# Minibinder edits against a cyanobacterial VapC toxin

A lysine projects from a strand near the C-terminus of the target, a type II toxin-antitoxin system VapC family toxin from an unclassified Okeania, and lends a positive charge to an otherwise largely nonpolar stretch. A 91-residue minibinder was edited against this site. All structures and outcomes here were computed, not measured.

Target sequence, possibly a single domain: MSKFVVDANVAIKWVIPEIQTELVLSLLNNQDNLLLVPDFFFPEIGNILWKRVRRGEMNITQAQLSLDTLKSVDIKVFPSEPLIKSALDIAYRINQAVYDCVYLSLAINHQCLMVKSIQN

Starting binder: MAKNLTDEEIKEALKGLKSPEEWRKLKEEVTAGLSEEERKERLKAFSEATVDVAMKLPKEARILDIDLDENGDVFNLNFLGEDLVKAVKKQ

A model of the two together, with the target as the first chain:
């Protein structure tokens, strides 16, 4: 069983067929992989889907179905508050947004890979 | 060496890498001189091999951060320095 941290953009590429890639499918469809995320991950997903609805790229029914699909995956959600001091240290050292550095802090604490994707 | 390596030879080379610079050099070597169609297929295979090897690397030495582009190919492989790892573990 392999574990890794994913960001919201990777997960979006899994649930939206038009932007799926084979690598993202292979990572998230594999039952032997355990996916780790911070607790603001799902609000982040919700906001990405809302922006697509607002732009007319999907309707609200499709957005809700995407959420249902993502929630069917075995994703371990971790509270972000215990990670914030280390995330701030990381952000200071590498000059990156604190939100991104919470993901990195989670990955470092679990001694696992972080996979992230640029936004489409 | 570069563009005729098998998938297994690429994975073996990836296991020996010690830095992002070595990873970028290998990526360039295995994709150099290819047609656009051949390059696309090689990048897909190289990205899959990079992720597979990275998930199996020893954790006590470093943490790998992998950036995917909009096509799902690996465009950057990041190493976290020992000082940063120590700072996080101290928390």
């Amino acid at each position: 069983m392999s574990k890794f941290v994913v960001d919201a953009n990777v997960a979006i590429k899994w649930v939206i067929p038009e932007i799926q890639t084979e690598l993202v499918l292979s990572l998230l469809n594999n039952q032997d992989n355990l996916l780790l995320v911070p607790d603001f991950f799902f609000p982040e997903i919700g906001n990405i889907l809302w922006k697509r609805v607002r732009r007319g790229e999907m309707n609200i029914t499709q957005a809700q179905l995407s959420l249902d699909t993502l929630k069917s995956v075995d994703i371990k959600v971790f509270p972000s508050e215990p990670l914030i001091k280390s995330a701030l240290d990381i952000a200071y050292r590498i000059n990156q947004a604190v939100y991104d550095c919470v993901y990195l802090s989670l990955a470092i604490n679990h001694q696992c890979l972080m996979v992230k994707s640029i936004q489409n | 060496m570069a563009k005729n390596l098998t998938d297994e030879e690429i994975k073996e080379a990836l296991k020996g890498l010690k830095s992002p610079e070595e990873w970028r050099k290998l990526k360039e070597e295995v994709t150099a001189g290819l047609s656009e169609e051949e390059r696309k297929e090689r990048l897909k295979a190289f990205s899959e091999a990079t992720v597979d090897v990275a998930m199996k690397l020893p954790k006590e030495a470093r943490i790998l951060d992998i950036d995917l582009d909009e096509n799902g190919d690996v465009f950057n492989l990041n190493f976290l320095g020992e000082d940063l790892v120590k700072a996080v573990k101290k928390q």

In the starting model, the binder's first strand paired with the target's backbone from M114 to I118, and its D65 and D67 formed salt bridges with that lysine, K116. The binder's third helix covered target F4, E22, L23, L27 and L113, while its fourth lay against target S86, I90, R93 and I108. Each round edited the current lead, the best design up to that point.

## Round 1: L64E

Following L64E, the target was predicted to be bound far less well than by the starting design. Binder L64, in the first strand, had made a backbone hydrogen bond with target M114, whereas the variant could not be placed reliably. A charge may be poorly tolerated beside the target's nonpolar L113.

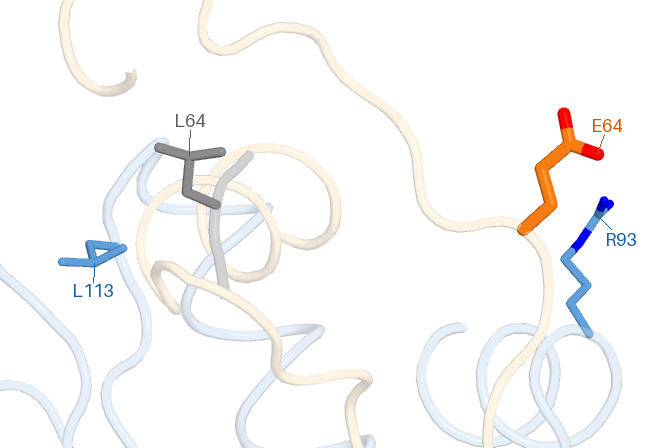
L64E overlaid on the earlier pose near target R93 and L113, with the old side chain gray, the new one orange and target residues blue. Only one of the repeated predictions is pictured each time, with dashes for its possible hydrogen bonds; the text follows the consensus of the predictions, so the two can differ.

## Round 2: K59L/G72Y/V85I

In silico, K59L/G72Y/V85I sharply lowered affinity. In the binder's loops, K59 had lacked a steady partner and G72 had grazed target T21 and L23, while V85, in the fourth helix, had brushed target I108. No dependable complex emerged, and the edits' effects could not be separated.

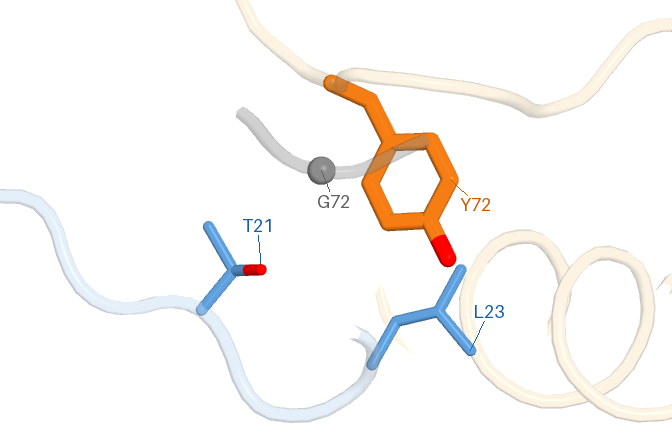
G72Y overlaid on the earlier pose, with target T21 and L23.

## Round 3: E48K/M55L/D65V

The computed binding call for E48K/M55L/D65V was a gain, and this variant became the current lead. In the binder's third helix, E48K removed a negative charge near target E22, leaving a lysine that only skimmed target L23 and S26. M55L kept contact with target F4 and traded L27 for S2 and L113.

In the first strand, D65V gave up a salt bridge with target K116 and contact with L104, but still rested against K116. Binder I66 gained contact with target V115, and binder A54 lost target L113. Reduced repulsion, a snug leucine and valine's preference for strands could each have helped, but none was tested alone.

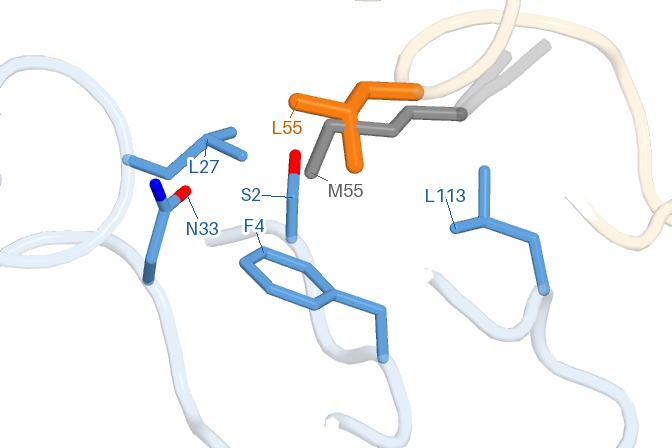
M55L with target S2, F4, L27, N33 and L113.

## Round 4: L68Y

With L68Y, modelled binding fell far below that of the current lead. Binder L68 had packed against target V115 and S117 and made backbone hydrogen bonds with K116 and I118. The variant had no settled binding mode, suggesting that the larger, polar-tipped ring did not fit where the strands paired.

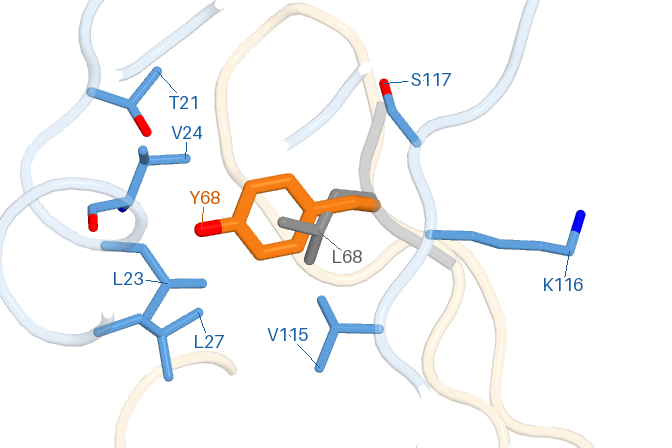
L68Y with target T21, L23, V24, L27, V115, K116 and S117.

## Round 5: E70M

E70M left predicted affinity about the same and was not kept. The binder's loop glutamate had rested on target I118, whereas methionine only grazed K13, I118, Q119 and N120. Binder K59 picked up target C112 and L113, without evident benefit. Position 70 appeared peripheral enough to accept either side chain.

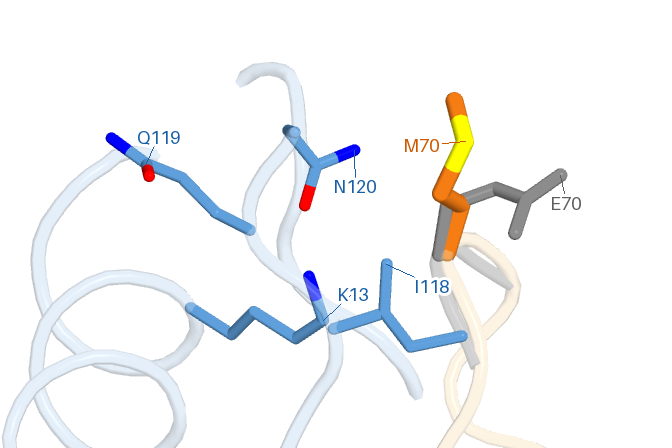
E70M with target K13, I118, Q119 and N120.

## Round 6: S47E/L55H/D67G

For S47E/L55H/D67G, the predicted outcome was a large loss. Binder S47, in the third helix, had brushed target L23. Binder L55 had packed against target S2, F4 and L113, and D67 had formed a salt bridge with target K116. The variant could not be positioned with confidence. Added polarity at nonpolar surfaces, the missing charge pair and a flexible glycine in the strand were all possible causes.

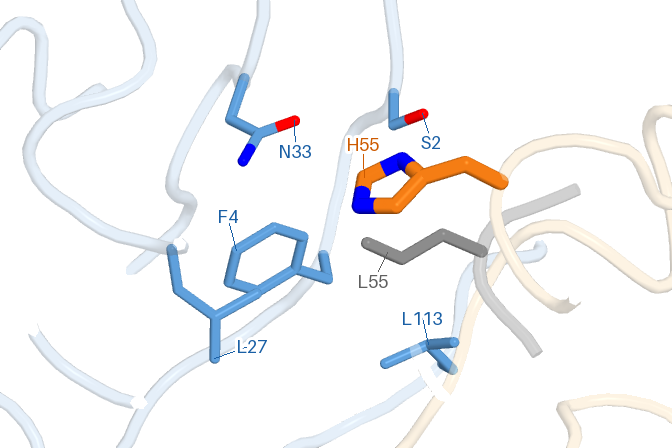
L55H overlaid on the earlier pose, with target S2, F4, L27, N33 and L113.

## Round 7: G72M

After G72M, binding was expected to be much weaker than for the current lead. The binder's loop glycine had made only glancing contact with target T21 and L23, yet methionine left no reliable complex. The loop may have needed glycine's backbone freedom or lacked room for a side chain.

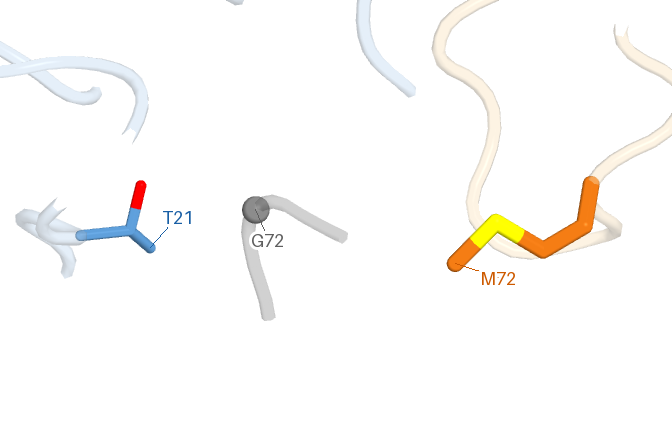
G72M overlaid on the earlier pose, with target T21.

## Round 8: G72Q

In silico, G72Q also reduced affinity greatly, with the binder again lacking a stable placement. Polar glutamine thus fared like nonpolar methionine beside target T21, pointing to size or loop geometry rather than polarity. The same constraint could have affected the tyrosine in round 2.

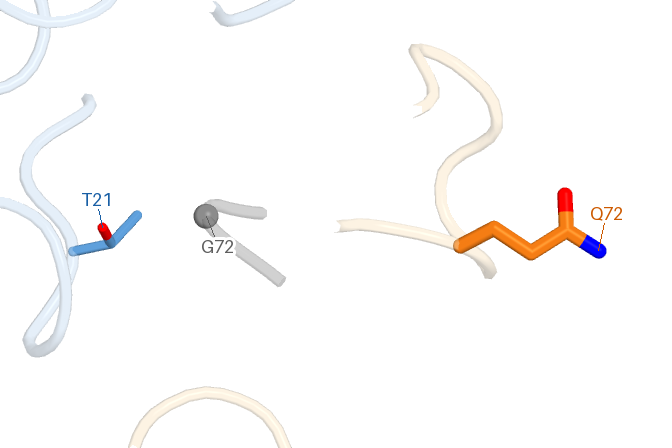
G72Q overlaid on the earlier pose, with target T21.

## Round 9: T6S

The modelled call for T6S was a gain, making it the current lead. Neither side chain at this binder loop position touched the target steadily. Elsewhere, binder K59 gained target C112 and L113, and binder V65 gained target M114. The K59 contacts had brought no benefit in round 5, so the cause remained unclear and was presumably indirect.

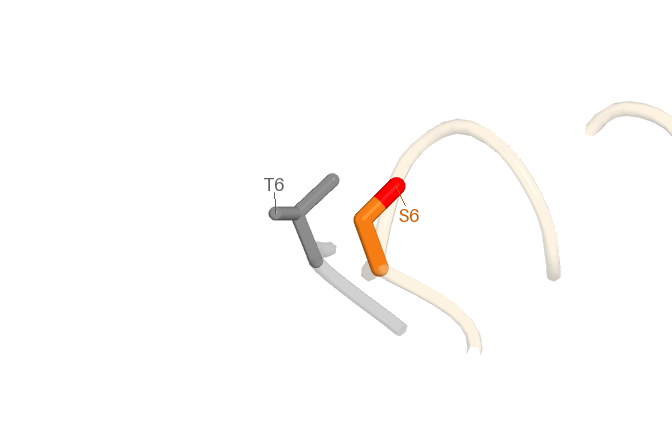
T6S, with no target residue close enough to be drawn.

## Round 10: D67E

Following D67E, the target was predicted to be bound less well than by the current lead. Glutamate still lay against target K116 but lost the salt bridge made by the binder's aspartate. The extra methylene probably misplaced the carboxylate, so the same charge was not enough.

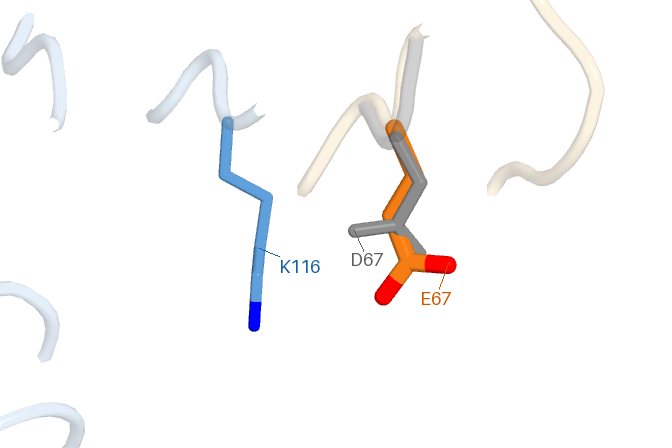
D67E with target K116.

## Round 11: K3L

K3L lowered computed affinity. Neither lysine nor leucine in this N-terminal binder loop had a steady target partner, and the contacts did not explain the decline.

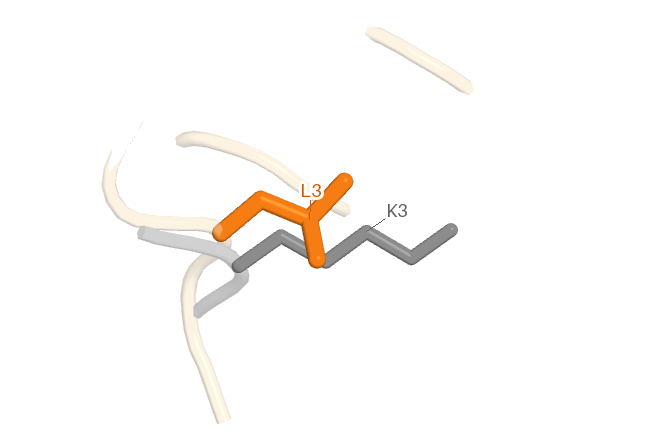
K3L, with no target residue close enough to be drawn.

## Round 12: K48H/E70Y/A87P

The binding prediction for K48H/E70Y/A87P was a large loss. Binder H48 packed against target E22 and L23, where lysine had only skimmed L23. Binder Y70 grazed target K13, I118 and N120, as glutamate had, and also T21. A87P removed faint contacts with target D89 and R93, while binder K59 lost target Q111, C112 and L113. Proline may have disrupted the fourth helix, although it was not tested alone.

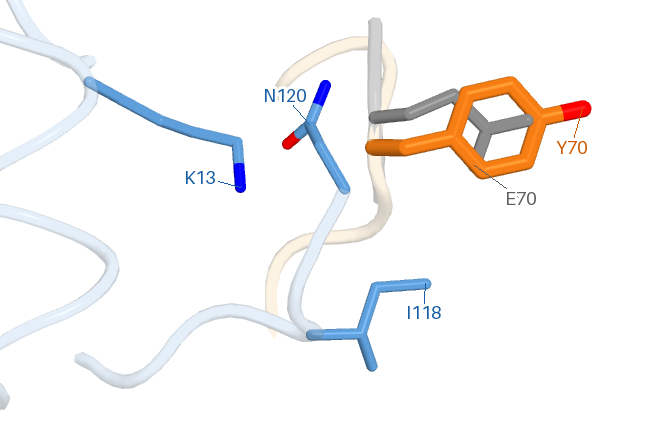
E70Y with target K13, I118 and N120.

## Round 13: L64P

With L64P, the target was expected to be bound better, and the variant became the current lead. Proline preserved the backbone hydrogen bond with target M114, which it could accept through its carbonyl, and added packing against target L113. Binder L68 lost a backbone hydrogen bond to target S117. The compact nonpolar ring may have fitted against L113 and stiffened the strand in a way that neither leucine nor glutamate could.

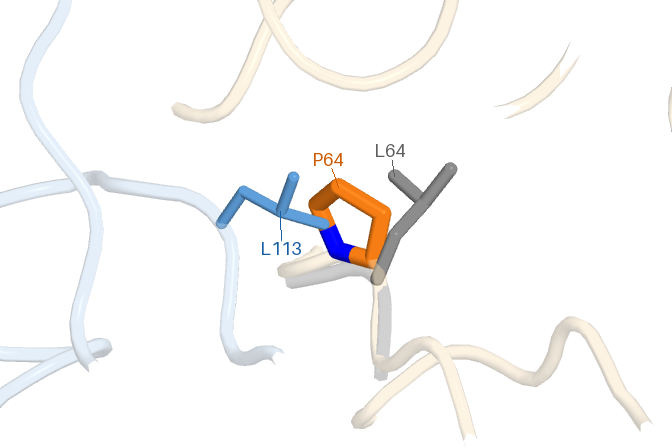
L64P with target L113.

## Round 14: K48S/N71I/L84V

In silico, K48S/N71I/L84V weakened affinity severely. Binder K48 had lightly touched target L23 and S26, and loop residue N71 had brushed target T21. Binder L84, in the fourth helix, had packed against target I90 and R93. No trustworthy arrangement emerged. Valine is shorter than leucine and less suited to helices, but the other edits could also have been responsible.

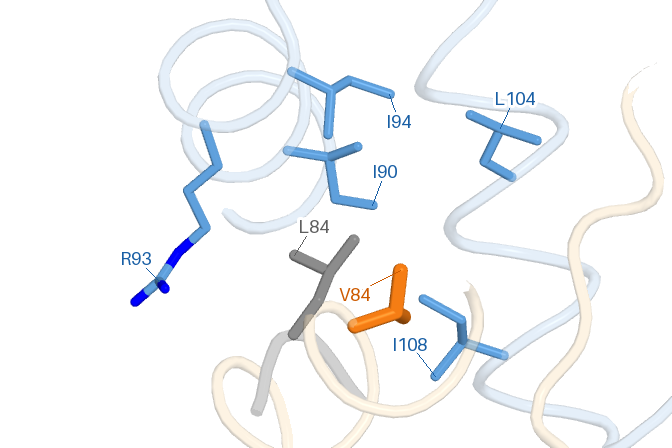
L84V overlaid on the earlier pose, with target I90, R93, I94, L104 and I108.

## Round 15: V88M

The computed call for V88M was a loss. In the binder's fourth helix, methionine retained valine's contacts with target I90 and I108 and added S86 and S105, but binder Q91 lost a hydrogen bond to target D89. The longer side chain may have nudged the end of the helix out of place.

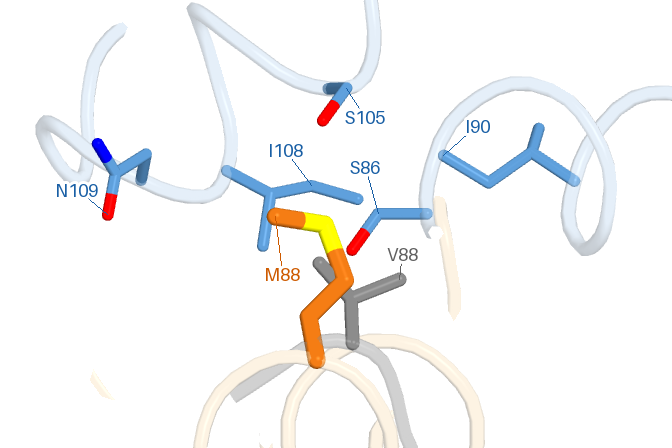
V88M with target S86, I90, S105, I108 and N109.

## Round 16: P64F

After P64F, predicted binding was weaker than for the current lead. The backbone hydrogen bond with target M114 survived, but packing against target L113 did not. Binder E70 and K89 gained target I118 and Q111, respectively, while binder Q91 lost its hydrogen bond to the backbone of target S86. Across all four residues tried here, proline's shape appeared to matter more than hydrophobic bulk.

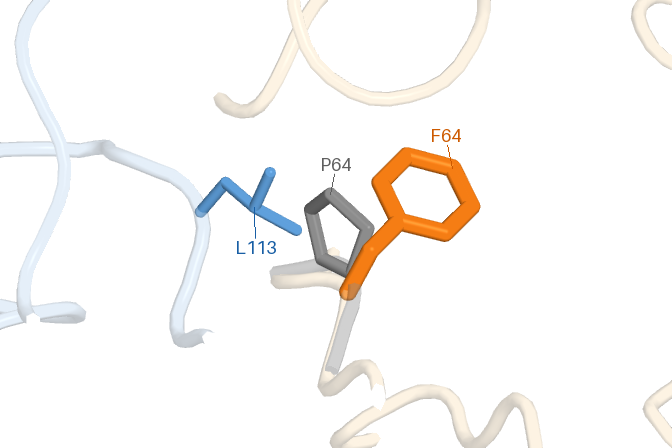
P64F with target L113.

## Round 17: D69A

D69A greatly reduced modelled affinity. Binder D69, in the loop after the first strand, had made a backbone hydrogen bond to target K13, and the variant had no reliable placement. Alanine retains the same backbone groups, so the aspartate side chain may have served to shape the loop.

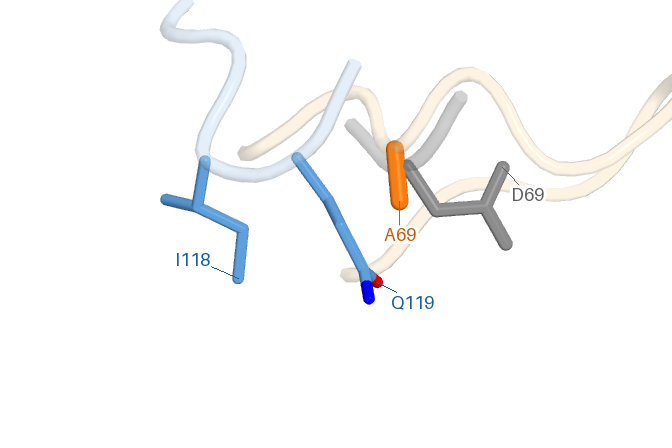
D69A overlaid on the earlier pose, with target I118 and Q119.

## Final design

The best design came from round 13 and carried T6S/E48K/M55L/L64P/D65V. It was predicted to bind far better than the starting design, with a confidently modelled interface.

Final binder: MAKNLSDEEIKEALKGLKSPEEWRKLKEEVTAGLSEEERKERLKAFSKATVDVALKLPKEARIPVIDLDENGDVFNLNFLGEDLVKAVKKQ

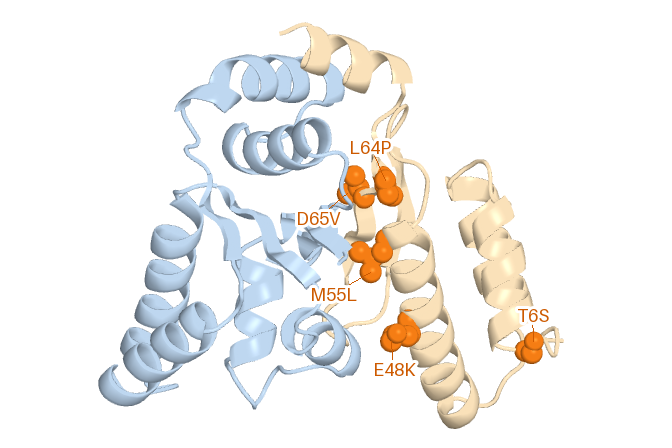
The final complex, with the target pale blue, the binder pale orange and side chains that differ from the start as orange spheres.

## What the target wants from a binder

The predictions favored a binder strand paired with the backbone of target M114, K116 and I118. Along it, they preferred proline at binder position 64 against target L113, a short acid at 67 for target K116, and leucine over tyrosine at 68, facing target V10 and V115. The following loop did best with D69 and G72 intact, while position 70 tolerated methionine.

On either side, the favored design used aliphatic packing. Binder V51, A54 and L55 covered target F4, L23, L27 and L113, and binder L80, L84, V85 and V88 covered target I90, L104 and I108. Binder K44 paired with target E22, and binder Q91 hydrogen-bonded to target S86 and D89. K48, L55 and V65 were supported only as a set, and the preferences for S6 and K3 remained unexplained.

The predictions argued against glutamate or phenylalanine at binder position 64, a longer acid at 67, added bulk at 68, 72 or 88, and alanine at 69. Larger side chains and extra contacts did not by themselves improve computed binding.